Q: The target is a GYD domain-containing protein from Archaea.

Target sequence: MKCETQTQNVGIYGIYGTHTTEACPLFNEENRKLLLEVASTFENDASKKGIKVISMYHSGLEHTFEWIVEAPGAHAIQDLMVQTKVAKFNSTKIVPLRTTQDVVEYCQSIE

Starting binder: QKQYKFSDDLYITPYSDTLALIYDKYDDLLIIANAKQPISGTVRGYKYEVYQDDDGRYVLEIDGKKIYLNQ

Predicted structure:
């Protein structure tokens, strides 16, 4: 096993998606089938890219989702979202996150 | 499709007929914009929208400049 790629920094990311009512899996058969396939394989597909799924939530009323992951970088997330075709029926924003505790510790260090 | 530099701090890749990828100068991915799933907002100080226009073209618009995805 070649380990030269193990130098990448891992971070916490929020993946924030949205779709139209017409694209919502509740009302769109094609996207419903795709979502069900995603749900059955996503964590395994993510793991192959070095991505650990922390949580996955969806809001049917807002037609949005929030997925929190630990990933080696945003490019791995891009590959996952395109490979799984979630990007086919959603627009997404990818946001680096820090825990609130990390922010607190940083603020305390300013004193 | 060719990546292009919108500004010193914002780069755009028209990835497919409906998708545009938006990065900063450090190659951080900021947005996977899907023109079939309209979204708007501000990224690195630039107002953006992704949408389908009246002629059926998929458009990413940043600071009033249009990039057509399905040309």
């Amino acid at each position: 096993m070649k380990c030269e790629t193990q130098t990448q920094n891992v971070g916490i990311y929020g993946i924030y998606g949205t779709h139209t009512t017409e694209a919502c899996p509740l009302f769109n058969e094609e996207n419903r089938k795709l979502l069900l396939e995603v749900a059955s394989t996503f964590e395994n597909d993510a793991s192959k890219k070095g991505i650990k799924v922390i949580s996955m939530y969806h809001s049917g009323l807002e037609h949005t989702f929030e997925w929190i992951v630990e990933a080696p970088g945003a490019h791995a997330i891009q590959d996952l979202m395109v490979q799984t075709k979630v990007a086919k029926f959603n627009s997404t924003k990818i946001v680096p996150l820090r825990t609130t505790q990390d922010v607190v510790e940083y603020c305390q260090s300013i004193e | 499709q060719k990546q292009y530099k919108f500004s010193d701090d914002l780069y755009i890749t028209p990835y497919s007929d409906t998708l545009a990828l938006i990065y900063d100068k450090y190659d951080d991915l900021l947005i996977i914009a899907n023109a079939k799933q309209p979204i708007s907002g501000t990224v690195r100080g630039y107002k953006y929208e992704v949408y389908q226009d009246d002629d059926g073209r998929y458009v990413l618009e940043i600071d009033g400049k249009k990039i057509y995805l399905n040309q």

All structures and binding effects here are inferred by computation rather than observed.

Can I order the binder with Gln37His and Ile39Gly without worrying about losing binding?

A: No, binding is predicted to drop. The binder's Gln37, in a loop, lies against target His19, Phe89 and Asn90 and hydrogen-bonds to Thr20. Its Ile39, on the fifth strand, rests on target Thr18, Ser91 and Lys93. The mutant has no reliable bound structure, and neither edit can be blamed alone. The starting binder remains the working design.

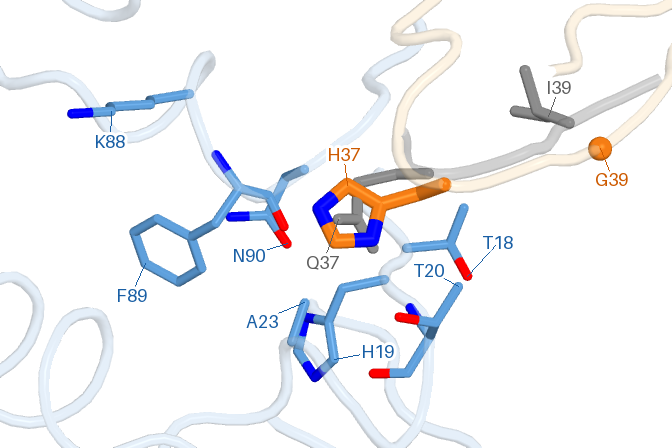
Gln37His and Ile39Gly are overlaid on the earlier pose, with old side chains gray, new ones orange, and target Thr18, His19, Thr20, Phe89 and Asn90 among the residues in blue. Throughout, dashed lines are the polar contacts of just the one model drawn; the text follows the consensus of the predictions, so the two can differ.

Q: Gln37Glu: good idea or bad idea for binding?

A: Bad idea; predicted binding drops. Glutamate keeps glutamine's shape but carries a charge and loses the amide's hydrogen-bond donor. That may spoil the bond to the backbone of target Thr20, though the mutant's placement is too uncertain to tell.

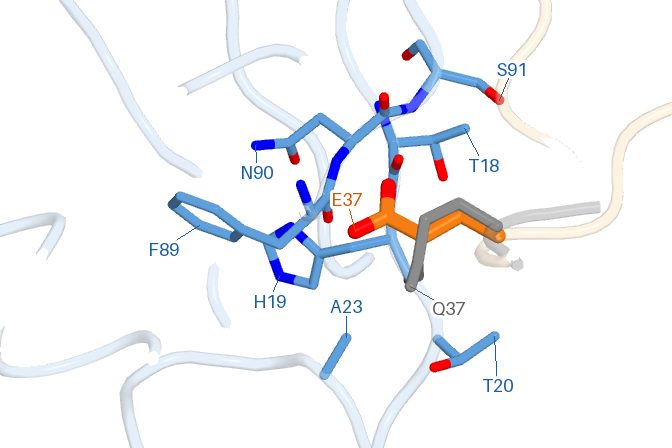
Gln37Glu is overlaid on the earlier pose near target His19, Thr20, Phe89 and Asn90.

Q: Say whether Ile31Thr hurts or helps binding to the target.

A: It is predicted to hurt. Ile31, on the binder's fourth strand, only grazes target Thr92 and Lys93, and the mutant finds no dependable position on the target. Such light contacts don't explain the loss.

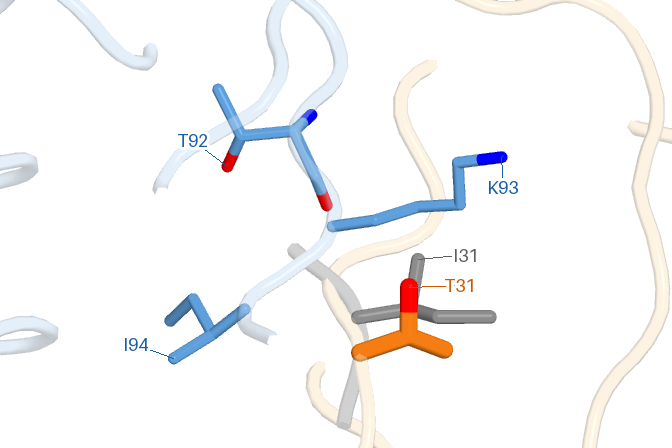
Ile31Thr is overlaid on the earlier pose beside target Thr92, Lys93 and Ile94.

Q: Suppose Ile39Arg is introduced. What happens to binding?

A: It is expected to weaken. The binder's compact, hydrophobic isoleucine gives way to a long, positive side chain next to target Lys93. Repulsion or crowding is plausible, but there is no trustworthy modelled complex to confirm either.

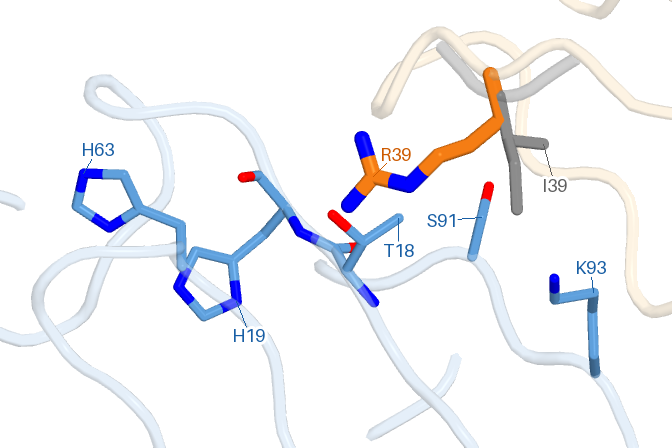
Ile39Arg is overlaid on the earlier pose near target Thr18, Ser91 and Lys93.

Q: How would binding shift if the binder took on Leu21Phe?

A: It is predicted to strengthen. Leu21, on the binder's third strand, touches Gln78 in a target helix. Phenylalanine keeps that contact and also reaches target Val82. The ring may fit this surface better than leucine, though the added contact need not be the cause. This mutant becomes the working design.

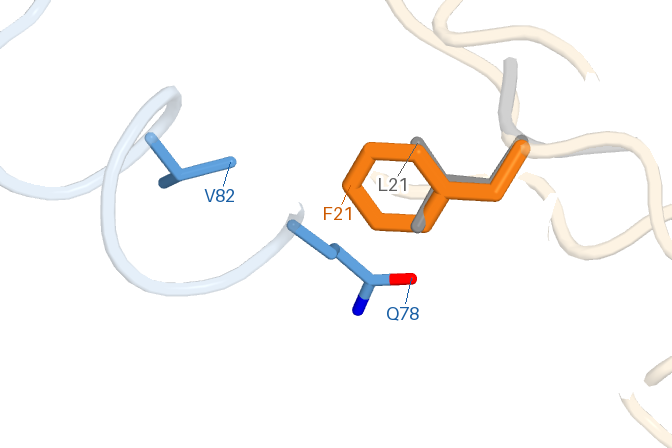
Leu21Phe is shown with target Gln78 and Val82.

Q: Are Tyr23Trp and Leu30Phe together expected to enhance or reduce affinity?

A: They are expected to enhance it. Binder position 30, on the fourth strand, keeps its backbone hydrogen bond with target Ile94, and its new ring lies against Ala74, His75, Gln78 and Ile94. On the third strand, Tyr23 touches target His75 and hydrogen-bonds to Gln78, whereas Trp23 makes no lasting contact in this mutant.

Nearby, binder Asp27 gains contact with target Gly73 and hydrogen bonds to Ala74, while binder Leu29 eases away from target Gln78 and Ile94. The ring at 30 may outweigh the losses, but neither edit is isolated. Both are carried forward.

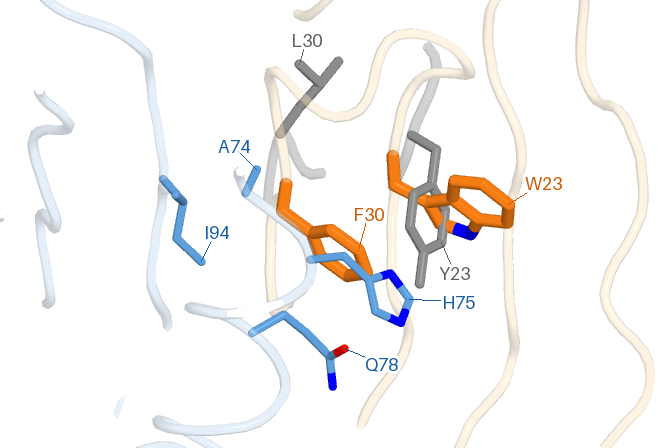
Tyr23Trp and Leu30Phe are shown with target Ala74, His75, Gln78 and Ile94.

Q: Can I order Asp28Trp with Gln37Asn and count on keeping binding?

A: No, predicted binding falls sharply, and no convincing complex emerges. Asp28, on the binder's fourth strand, brushes target Tyr13, Ala74 and Ile94 through Pro96, where tryptophan may be too bulky. Asparagine keeps the amide of binder Gln37 but is shorter, and may fail to reach target Thr20. Either edit could be responsible.

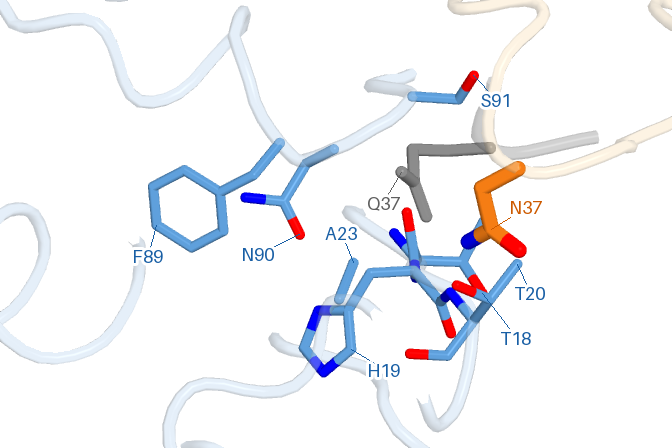
Gln37Asn is overlaid on the earlier pose near target His19, Thr20, Phe89 and Asn90.

Q: Is Phe30Asn a good idea or a bad one for binding?

A: A good one; computed affinity rises. The binder's Asn30 gives up the ring's contacts with target Ala74 and His75, but still touches Gln78 and Ile94, keeps the backbone bond to Ile94 and adds a hydrogen bond to Gln78. A small amide may suit this partly polar spot better than a large hydrophobic ring. Asn30 joins the working design.

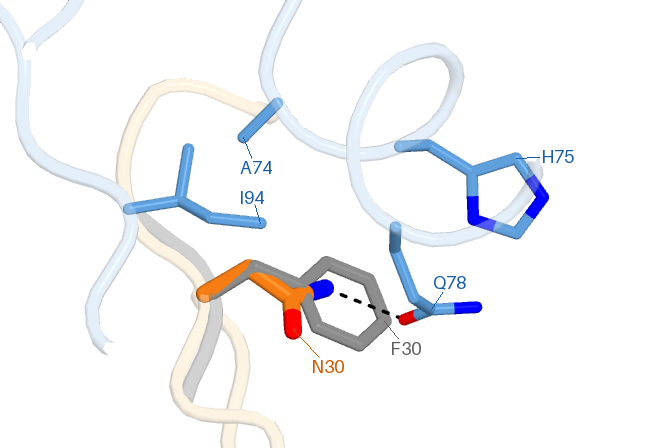
Phe30Asn is shown with target Ala74, His75, Gln78 and Ile94.

Q: Does Phe21Tyr combined with Asn30Tyr hurt or help?

A: It hurts, by prediction. Binder Tyr21 keeps its contacts with target Gln78 and Val82 and adds a hydrogen bond to Gln78. Binder Tyr30 loses asparagine's bond to Gln78, but touches target Ala74 and His75 and hydrogen-bonds to the latter. Binder Ile31 also meets target Lys93. The interface looks richer, so the contacts don't readily explain the decline.

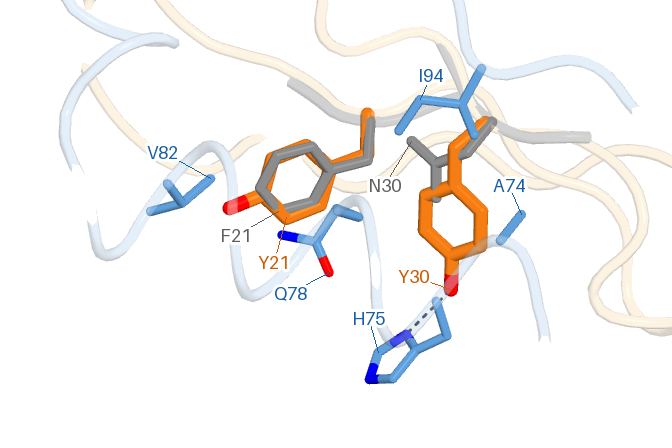
Phe21Tyr and Asn30Tyr are shown with target Ala74, His75, Gln78, Val82 and Ile94.

Q: Suppose Asn34Arg and Ile39Val go in together. What happens to binding?

A: It is expected to weaken greatly. Asn34, on the binder's fourth strand, hydrogen-bonds to the backbone of target Ala87 and Lys88 and sits against Ser91. Arginine is probably too long to reproduce that fit, while valine shortens the binder's reach at 39. The mutant cannot be placed reliably, and the two effects aren't separated.

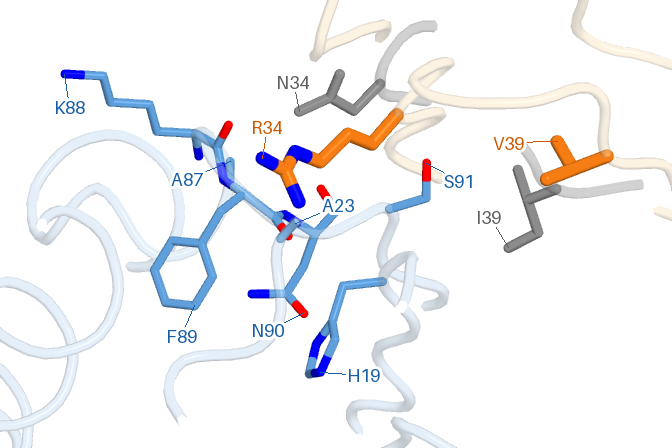
Asn34Arg and Ile39Val are overlaid on the earlier pose near target Ala87, Lys88 and Ser91.

Q: How would binding shift with Tyr26Asn?

A: Predicted binding hardly shifts. Neither residue at this binder loop position stays in contact with the target. Elsewhere, binder Asp27 gains contact with target Ala74, binder Asn30 loses its hydrogen bond to target Gln78, and binder Ile39 leaves target Lys93, so those two interactions may be dispensable. The working design keeps Tyr26.

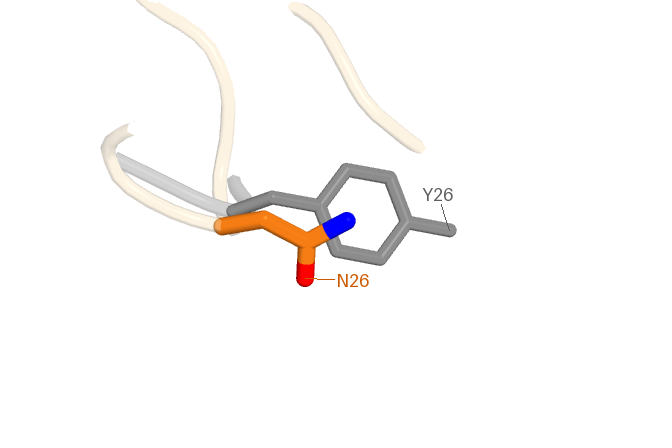
Tyr26Asn is shown with no target residue near enough to draw.

Q: Is Phe21Leu plus Ile39Val expected to be affinity-enhancing or affinity-reducing?

A: It is expected to be reducing. Both binder side chains shrink: Leu21 keeps target Gln78 but loses Val82, and Val39 keeps target Thr18 and Ser91 but loses Lys93. Binder Ile32 trades target Ile94 for Val82, while binder Asp24 and Ile31 pick up target His75 and Lys93, respectively. The result fits leucine's earlier disadvantage at 21, though Val39 may contribute.

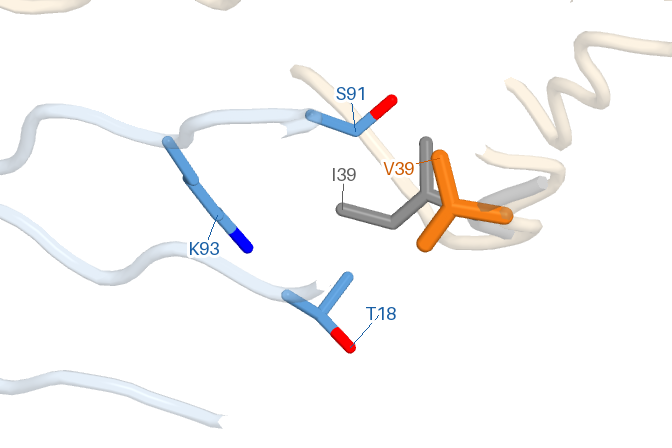
Ile39Val is shown with target Thr18, Ser91 and Lys93.

Q: Can I order Leu29Asp without fear of losing binding?

A: No, a large drop is predicted, with no credible bound arrangement. Leu29, on the binder's fourth strand, now only skims target Ala74 and Ile94, so lost packing explains little. Aspartate is a poor strand former and brings charge near hydrophobic residues, either of which might disturb pairing with the target's strand.

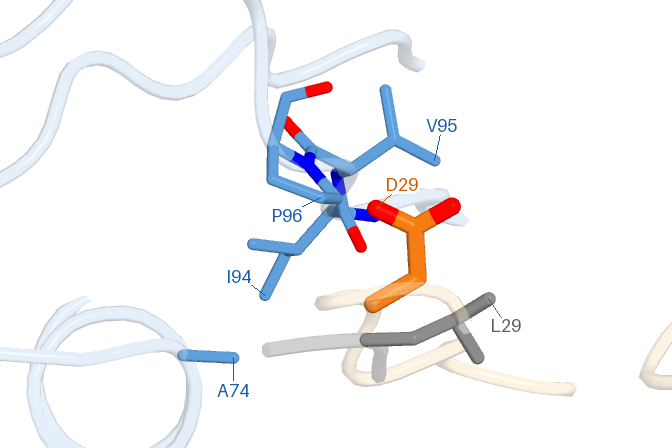
Leu29Asp is overlaid on the earlier pose beside target Ala74, Ile94, Val95 and Pro96.

Q: And Leu29Thr: good idea or bad idea?

A: Good idea; modelled affinity rises. Binder Thr29 makes only light contact with target Ile94, Val95 and Pro96. Its neighbor Asp28, however, now rests on target Tyr13 and hydrogen-bonds to it and to the Ala74 backbone. Binder Asp27 loses contact with target Gly73 and hydrogen bonds to the Ala74 and His75 backbones. Threonine favors strands, so it may help by repositioning this segment. The edit is carried forward.

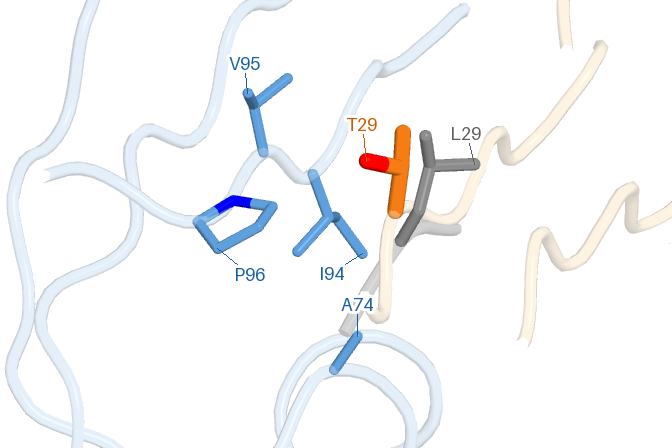
Leu29Thr is shown with target Ala74, Ile94, Val95 and Pro96.

Q: Say whether Ile32Val with Pro38Glu hurts or helps.

A: It is predicted to hurt badly, leaving the binder's placement uncertain. Ile32, on the binder's fourth strand, nestles among target Gln78, Met81, Thr92 and Ile94 and pairs with the Thr92 backbone. Valine may underfill that space. Binder Pro38 scarcely meets target Thr20, but its rigidity may position the loop carrying Gln37. The loss cannot be assigned to one edit.

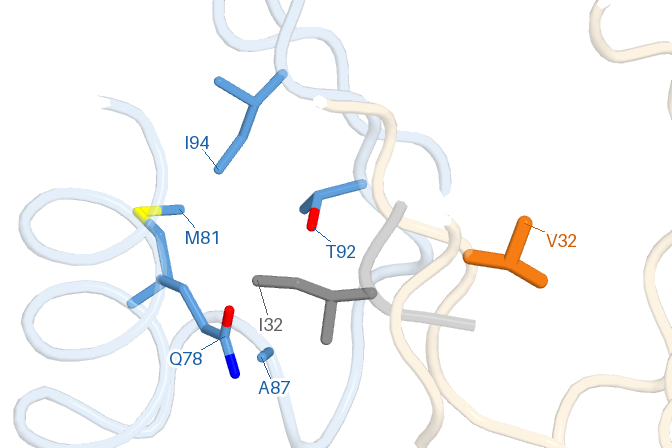
Ile32Val is shown with target Gln78, Met81, Ala87, Thr92 and Ile94.

Q: Suppose the binder takes on Phe21Val. What happens to its binding?

A: Little change is predicted. Binder Val21 touches target Gln78 but not Val82. Binder Asp27 and Ile31 gain contacts with target Pro96 and Lys93, respectively, while binder Asn34 stops resting against target Ser91. Reaching Val82 from position 21 thus seems optional, and the contacts don't settle why valine matches phenylalanine when leucine falls short. The working design keeps Phe21.

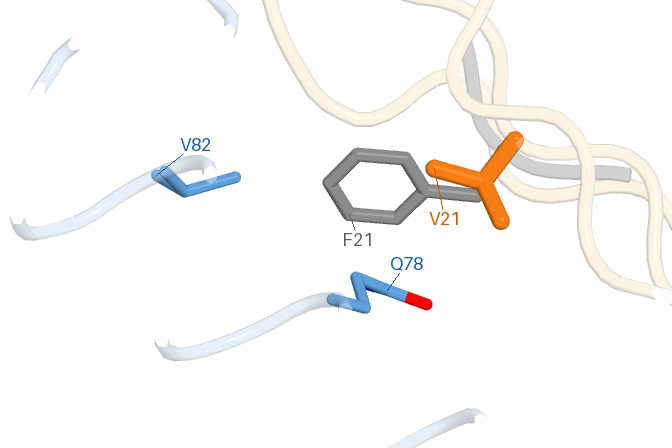
Phe21Val is shown with target Gln78 and Val82.

Q: Which design comes out best overall?

A: The one carrying Leu21Phe, Tyr23Trp, Leu29Thr and Leu30Asn. It is predicted to bind far better than the start, with a confidently modelled interface in which binder Trp23 does touch target His75.

Final sequence: QKQYKFSDDLYITPYSDTLAFIWDKYDDTNIIANAKQPISGTVRGYKYEVYQDDDGRYVLEIDGKKIYLNQ

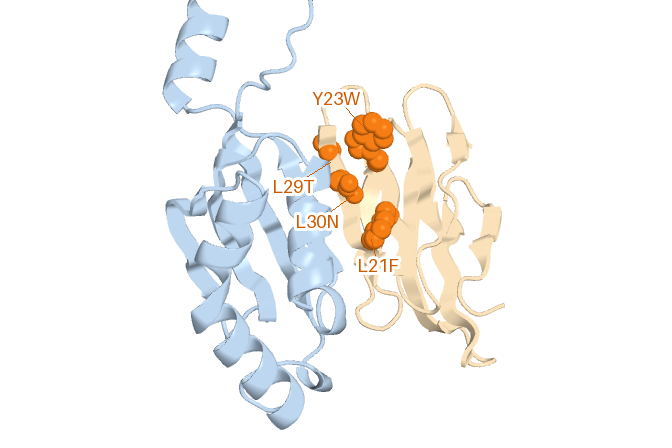
The final complex shows the target in pale blue and the binder in pale orange, with side chains that differ from the start as orange spheres.

Q: What does this target want from a binder?

A: The predictions favor a binder strand that pairs with target Ile94 and Thr92 through the backbones of positions 30 and 32. Along it, they favor threonine at 29, a small amide at 30 beside target Gln78, and hydrophobic isoleucine at 32 against target Met81. Polar binder residues anchor either side: Asp28 bonds to target Tyr13, Asn34 to the target backbone at Ala87 and Lys88, and Gln37 to target Thr20. Facing the target helix, phenylalanine or valine serves at binder position 21, alongside aromatic Tyr15 and Trp23.

In the binder, the predictions disfavor charge in the form of Asp29, Glu37 or Arg39, and prefer isoleucine to threonine at 31 despite its light contact. Keeping Asp28, Ile32, Asn34 and Pro38 also looks prudent, though the losses there come only from paired edits.